User: The target is pyridoxamine 5'-phosphate oxidase N-terminal domain-containing protein.

Target sequence: MVMALPQSVKKILQDKTYGHVVTRNADGTPQVTMVWMDVEGDEVLFNTAEGRLKPKNLRRDPRVIVSVQDRNDPQSHMVLHGKASVTEAGADQHIDKLAKRFLGADKYPFRRPGEKRLIVRIKVDRIGGYGPKMQPWT

Starting nanobody, numbered sequentially: DVQLQESGGGLVQAGGSLRLSCAASGSDLPDLLVGWWRQAPGKEREFVARILLEAYIKLADSVKGRFTISIDSAENTLALQMNRLKPEDTAVYYCFAYVIREYWGQGTQVTVSS

Computed backbone of the complex, before any changes:
Amino acid sequence: MVMALPQSVKKILQDKTYGHVVTRNADGTPQVTMVWMDVEGDEVLFNTAEGRLKPKNLRRDPRVIVSVQDRNDPQSHMVLHGKASVTEAGADQHIDKLAKRFLGADKYPFRRPGEKRLIVRIKVDRIGGYGPKMQPWT
Amino acid sequence: DVQLQESGGGLVQAGGSLRLSCAASGSDLPDLLVGWWRQAPGKEREFVARILLEAYIKLADSVKGRFTISIDSAENTLALQMNRLKPEDTAVYYCFAYVIREYWGQGTQVTVSS
């Protein structure tokens, strides 16, 4: 069941926040990678590229888990559970936005000719972990 | 599983350059923590360089200013450009990747003659 994100969660995801994304490989084993996090409305976002394992995994099995530690309070962490969708529209602008936030660069400097960027959008249905003062995220 | 294969080692004179390459399969290097370690005869394996998310680079103090680490995402290869080589850089160089556990290549020999 998709939920609205608490404002406290959105504030963390709008900062320079890294997440560990868990997807499922075809053989059922987990793939875990780190990404630059983002949020738009009540959807959690990250950027990737066509041909990589993450989008292949998510198109086959959209179940996704993201683990996020608050960079300003390492004892605060959230575990986001949800379903992902993968889209190309707006992905070039999105990776440039992230490059500005995380690297201070106006454009993503590691783009290759012919590379197609993708946005992964996550509709969250459950949040685990503990926020400030060891309180659940609400 | 991730498989890693190094190449580009060899014999070079002091002051010279070499470019090591590590071909990867089973995962995409831009999404991983990847890098290089080396082991000289009679010594423990030591860290050389790593790169995370194509953007966050760390180099051992002994190689700063001389070595450059990079990823070619189109070829899914990791490179180590080694300039101004010294005899103390002589070692077997290993590519590594970290996912849930460490994955290592078989190593490539670099010999720097004086």
């Amino acid at each position: 069941m998709v939920m609205a994100l608490p404002q406290s969660v959105k504030k963390i995801l709008q900062d320079k926040t890294y997440g560990h994304v868990v997807t499922r490989n075809a053989d059922g084993t987990p793939q875990v990678t780190m990404v630059w996090m983002d949020v738009e409305g009540d959807e959690v976002l990250f950027n990737t590229a066509e041909g990589r394992l993450k989008p292949k995994n998510l198109r086959r099995d959209p179940r996704v888990i993201v683990s996020v530690q608050d960079r300003n309070d390492p004892q605060s962490h959230m575990v986001l559970h949800g379903k992902a969708s993968v889209t190309e529209a707006g992905a070039d602008q999105h990776i440039d936005k992230l490059a500005k936030r995380f690297l201070g660069a106006d454009k993503y400097p590691f783009r290759r000719p012919g590379e197609k960027r993708l946005i992964v959008r996550i509709k969250v249905d459950r949040i685990g972990g503990y926020g400030p003062k060891m309180q659940p995220w609400t | 599983d991730v498989q890693l294969q190094e190449s580009g080692g060899g014999l070079v004179q002091a002051g010279g350059s070499l470019r090591l390459s590590c071909a990867a399969s089973g995962s995409d290097l831009p999404d991983l923590l990847v890098g290089w370690w080396r082991q000289a005869p009679g010594k423990e394996r030591e860290f050389v360089a790593r790169i995370l998310l194509e953007a966050y680079i760390k180099l051992a103090d002994s190689v700063k200013g001389r070595f450059t680490i990079s990823i070619d995402s189109a070829e899914n290869t990791l490179a180590l450009q080694m300039n101004r080589l010294k005899p103390e850089d002589t070692a077997v160089y290993y590519c590594f990747a970290y996912v849930i556990r460490e994955y290592w290549g078989q190593g490539t020999q670099v010999t720097v003659s004086s």

Model: All structures and outcomes here are computed predictions, untested by experiment.

User: What does the first step, Asp28→Asn + Tyr56→Leu in the binder, do?

Model: Computed binding goes down. Asp28 in CDR1 lies against target Arg52 and hydrogen-bonds to the backbone of target Leu53. Tyr56 in CDR2 hydrogen-bonds to target Tyr18 and Trp36 and touches Tyr18 and Leu103. The variant loses a charge and an aromatic hydroxyl together and cannot be placed reliably, so neither substitution can be singled out.

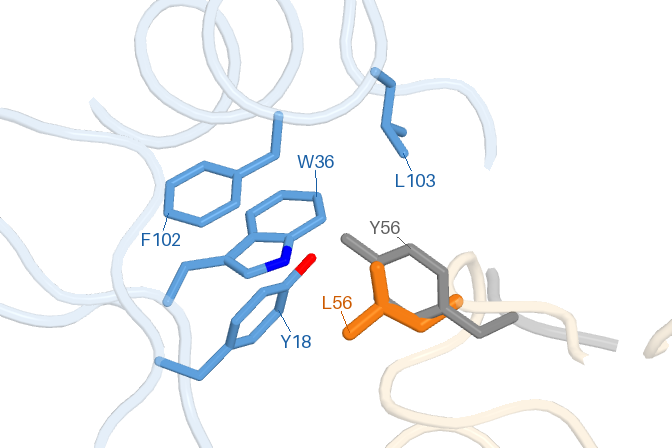
Tyr56→Leu near target Tyr18, Trp36 and Leu103, with the old side chain gray, the new one orange and target residues blue. Here and below, any dashes link polar atoms that lie close in one sampled model; the discussion ignores those that don't recur across predictions.

User: What about Leu53→Tyr in CDR2?

Model: It scores below the baseline. The binder's Leu53 rests on target Tyr18 and Met34. With tyrosine the pose is uncertain, perhaps because the ring is too bulky.

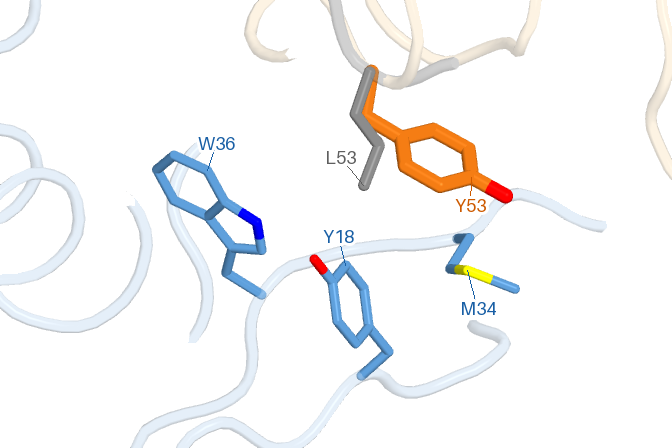
Leu53→Tyr near target Tyr18, Met34 and Trp36.

User: And Leu53→Asp?

Model: Predicted affinity decreases, again without a dependable pose. A carboxylate is probably a poor replacement for leucine against the largely nonpolar target Tyr18 and Met34.

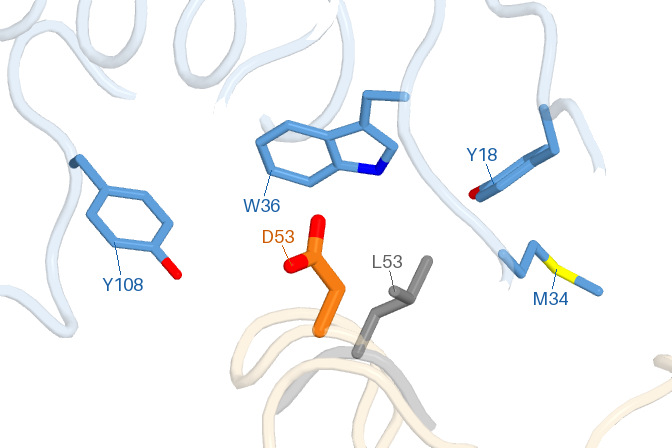
Leu53→Asp near target Tyr18, Met34 and Trp36.

User: How does Leu32→Thr in CDR1 fare?

Model: It is superior by the score and enters the baseline. Leucine only grazes target Thr33, and the smaller, more polar threonine has no lasting contact, so the contacts do not explain the gain.

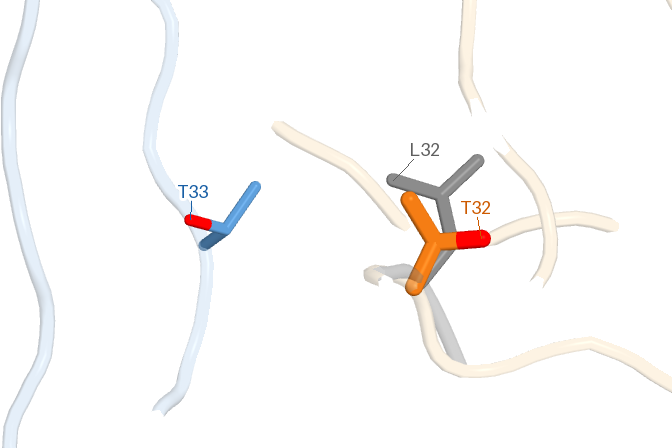
Leu32→Thr near target Thr33.

User: What happens with Asp28→Tyr?

Model: Computed binding goes down sharply, and the pose becomes unreliable. A small acid plausibly suits the spot beside target Arg52 and the target's Leu53 backbone better than a large neutral ring.

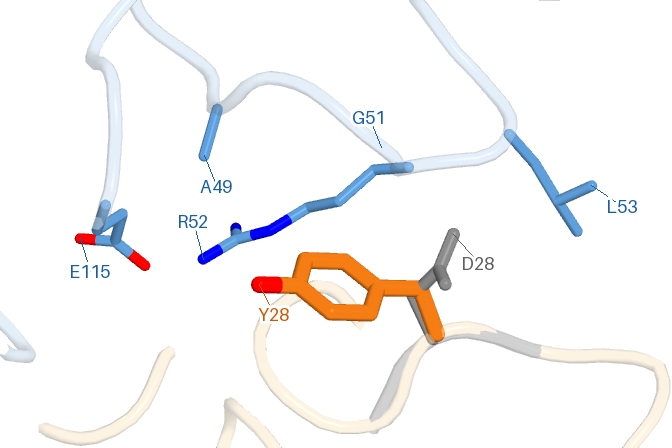
Asp28→Tyr, overlaid on the earlier design's pose, near target Arg52 and Leu53.

User: And Leu53→Ile?

Model: The score is essentially unchanged, so leucine stays. Isoleucine keeps the contact with target Met34 but loses Tyr18. Meanwhile, binder Glu54 gains a salt bridge to target Arg52, and binder Ala55 reaches target Trp36. These shifts may offset one another.

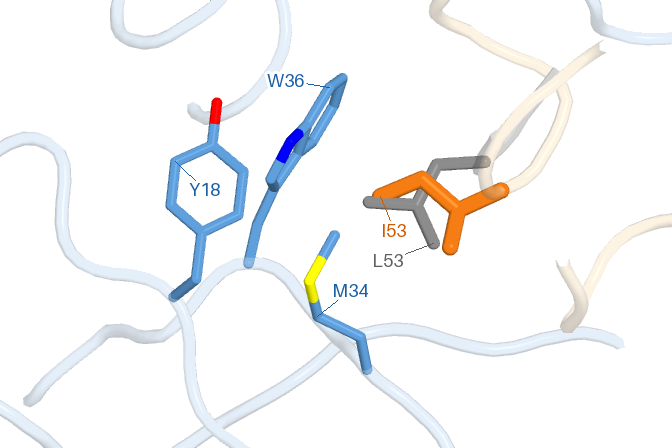
Leu53→Ile near target Tyr18, Met34 and Trp36.

User: What does Ile100→Leu do in CDR3?

Model: Predicted affinity increases, and the baseline takes on Leu100. Isoleucine touches the target's Pro30, whereas leucine meets target Val32. Branching farther from the backbone may fit this hydrophobic patch of strand better.

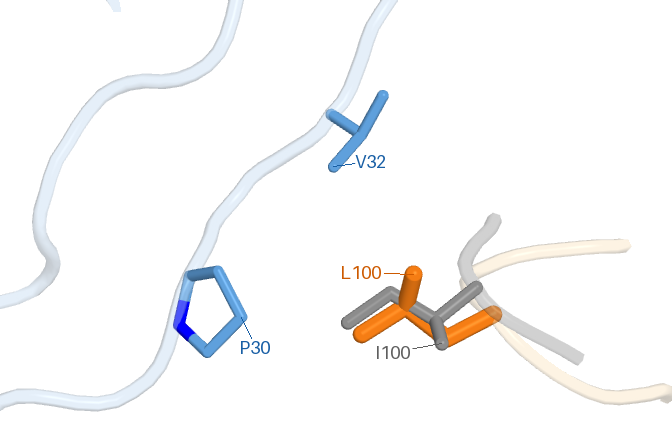
Ile100→Leu near target Pro30 and Val32.

User: What about Asp31→Asn in CDR1?

Model: It scores far below the baseline. Asp31 sits against target Thr33 and forms salt bridges with target Arg52 and Lys54. Asparagine is similar in shape but neutral, and it yields no trustworthy pose, suggesting that the charge matters.

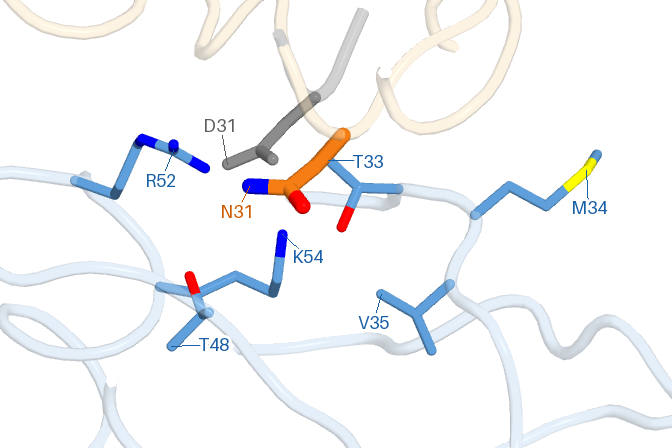
Asp31→Asn near target Thr33, Arg52 and Lys54.

User: And Glu54→Asp in CDR2?

Model: This is expected to reduce affinity. Glutamate hydrogen-bonds to target Tyr108 and leans on Phe110. The shorter aspartate trades those contacts for a salt bridge with target Arg112. Binder Ala55 and Ser73 gain packing against target Trp36 and Arg112, respectively, while binder Asp31 loses target Thr33. The new contacts apparently do not repay the losses.

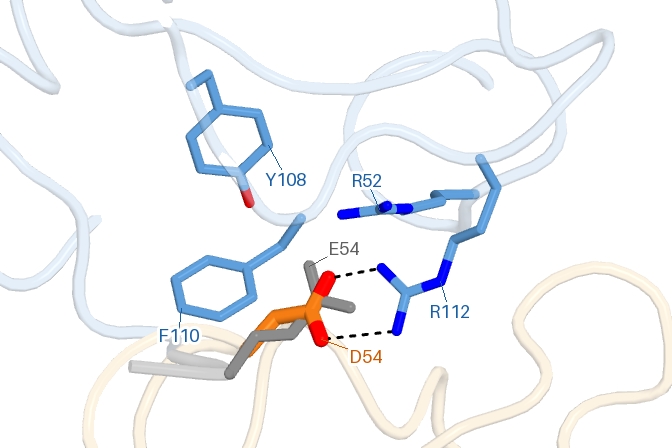
Glu54→Asp near target Tyr108, Phe110 and Arg112.

User: How does Asp31→Pro do?

Model: It is markedly inferior by the score, with no settled pose. Proline cannot form salt bridges with target Arg52 and Lys54, and it may also distort the loop.

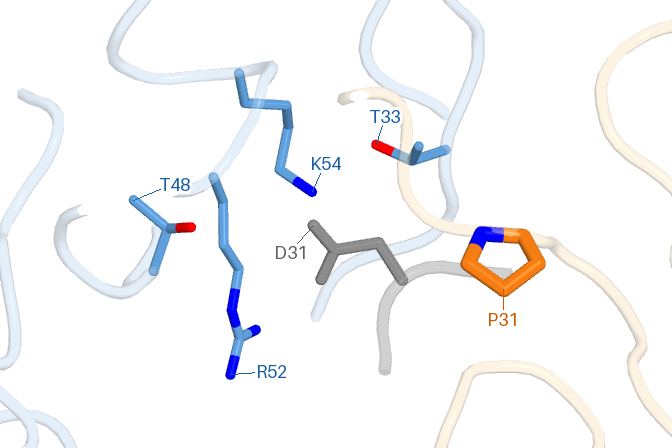
Asp31→Pro, overlaid on the earlier design's pose, near target Thr33, Arg52 and Lys54.

User: What about Tyr56→Phe?

Model: Predicted affinity decreases steeply. Phenylalanine still touches target Leu103 but loses the packing against target Tyr18 and the hydrogen bonds to Tyr18 and Trp36. Only the hydroxyl is removed, so it likely anchors this side chain.

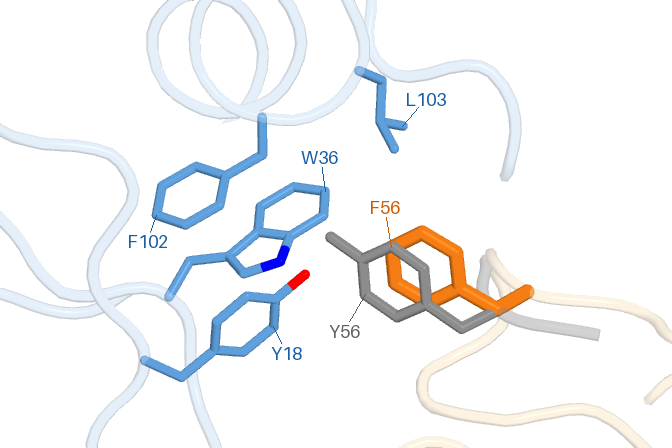
Tyr56→Phe near target Tyr18, Trp36 and Leu103.

User: And Ala55→Trp in CDR2?

Model: Computed binding goes down a long way. Alanine's methyl nestles against target Leu103 and Phe110. With tryptophan the binder has no convincing placement, probably because the indole lacks room there.

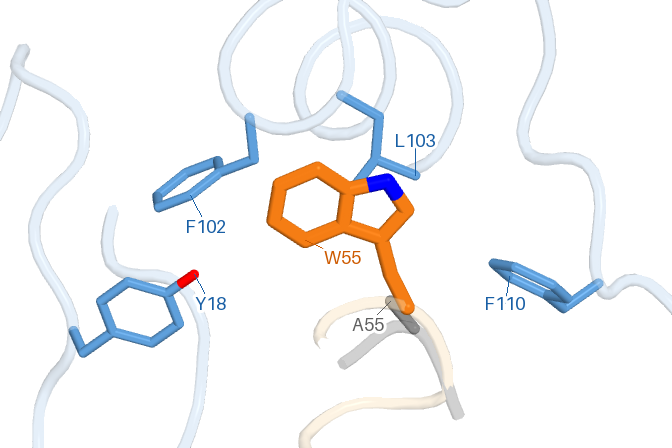
Ala55→Trp near target Leu103 and Phe110.

User: What does Glu54→Met + Val99→Ala do?

Model: The pair scores above the baseline, and both substitutions are kept. Methionine retains glutamate's contact with target Phe110 but not the hydrogen bond to Tyr108, and binder Ile71 loses a backbone hydrogen bond to target Arg112. Position 99 in CDR3 makes no persistent contact before or after. A long nonpolar side chain may suit Phe110, but neither substitution is tested alone, so the credit cannot be assigned.

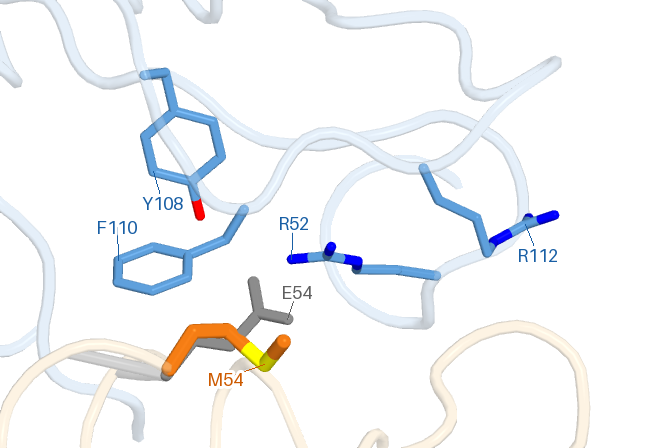
Glu54→Met near target Tyr108, Phe110 and Arg112.

User: What about Tyr56→Asn?

Model: It is expected to reduce affinity. Asparagine keeps a hydrogen bond to target Tyr18 but loses the one to Trp36, along with the ring's packing on Tyr18 and Leu103. Taken with phenylalanine, this suggests the site needs both a ring and a polar tip.

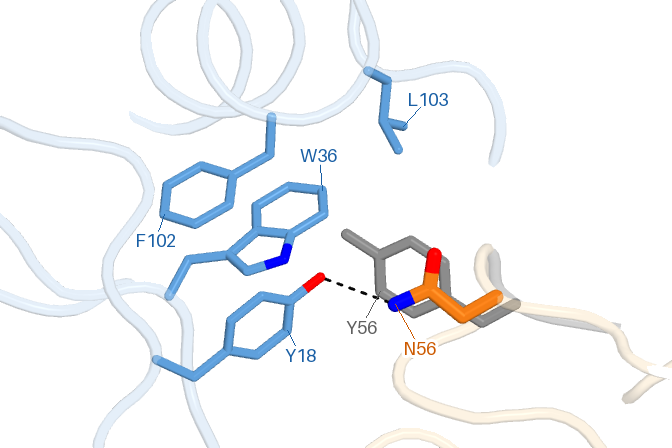
Tyr56→Asn near target Tyr18, Trp36 and Leu103.

User: And Asp31→Ser + Leu53→Val?

Model: Predicted affinity decreases greatly, and the pose is unresolved. Serine lacks the charge that pairs with target Arg52 and Lys54, while valine has less reach toward target Tyr18 and Met34. The loss resembles the other Asp31 replacements, but valine's share is unknown.

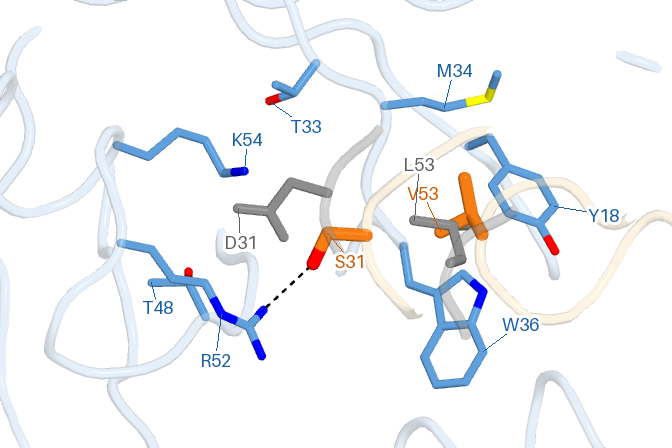
Asp31→Ser + Leu53→Val near target Tyr18, Met34, Arg52 and Lys54.

User: How does Gly26→Val + Leu53→Phe fare?

Model: It is far inferior by the score, with no reliable pose. Gly26 in CDR1 only brushes the target's Leu53, and valine could restrict the loop. Phenylalanine could crowd target Tyr18 and Met34, as suspected for tyrosine. Either or both may be responsible.

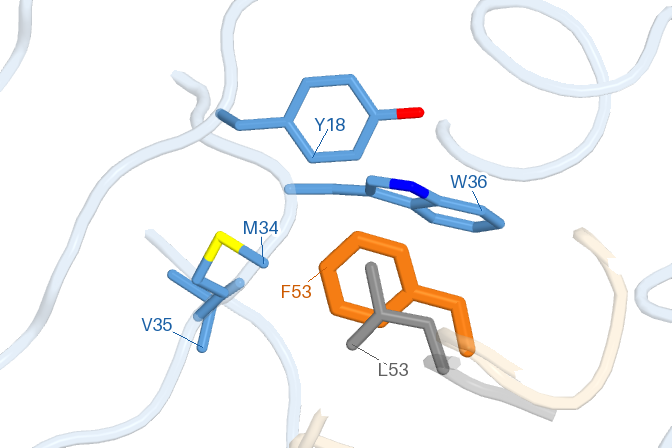
Leu53→Phe near target Tyr18, Met34 and Trp36.

User: Which design is best overall?

Model: The one carrying Leu32→Thr + Glu54→Met + Val99→Ala + Ile100→Leu. It scores far above the start, and its interface is predicted with moderate confidence.

Final sequence: DVQLQESGGGLVQAGGSLRLSCAASGSDLPDTLVGWWRQAPGKEREFVARILLMAYIKLADSVKGRFTISIDSAENTLALQMNRLKPEDTAVYYCFAYALREYWGQGTQVTVSS

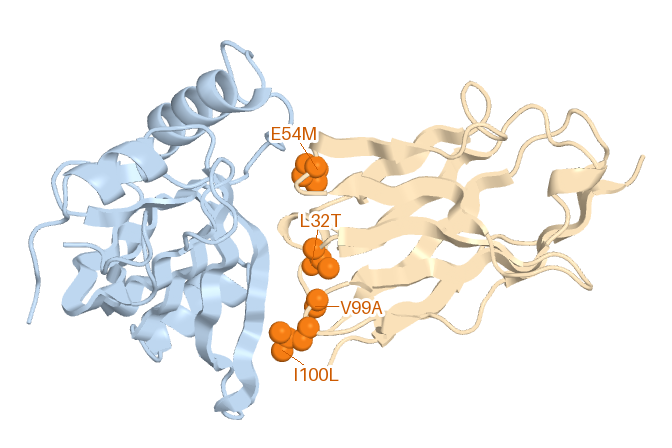
The final complex, with the target pale blue, the binder pale orange and side chains that differ from the start as orange spheres.

User: What does this target want from a binder?

Model: The predictions favor acids in CDR1 facing the target's basic patch: Asp31 pairing with Arg52 and Lys54, and Asp28 beside Arg52. In CDR2 they favor Tyr56, whose ring and hydroxyl together engage target Tyr18, Trp36 and Leu103. Binder position 53 suits leucine or isoleucine against target Met34, and position 55 suits a small alanine against target Leu103 and Phe110.

At binder position 54, a side chain long enough to reach target Phe110 appears preferable, though methionine's support comes only from a paired substitution. In CDR3, Leu100 is favored, touching target Pro30 and Val32 in the final model. Thr32 and Ala99 are retained without an explanation from contacts.

The predictions argue against removing the binder's charge at 31 or hydroxyl at 56, shortening 54 to aspartate, putting an acid at 53, or placing bulky aromatics at 28, 53 or 55.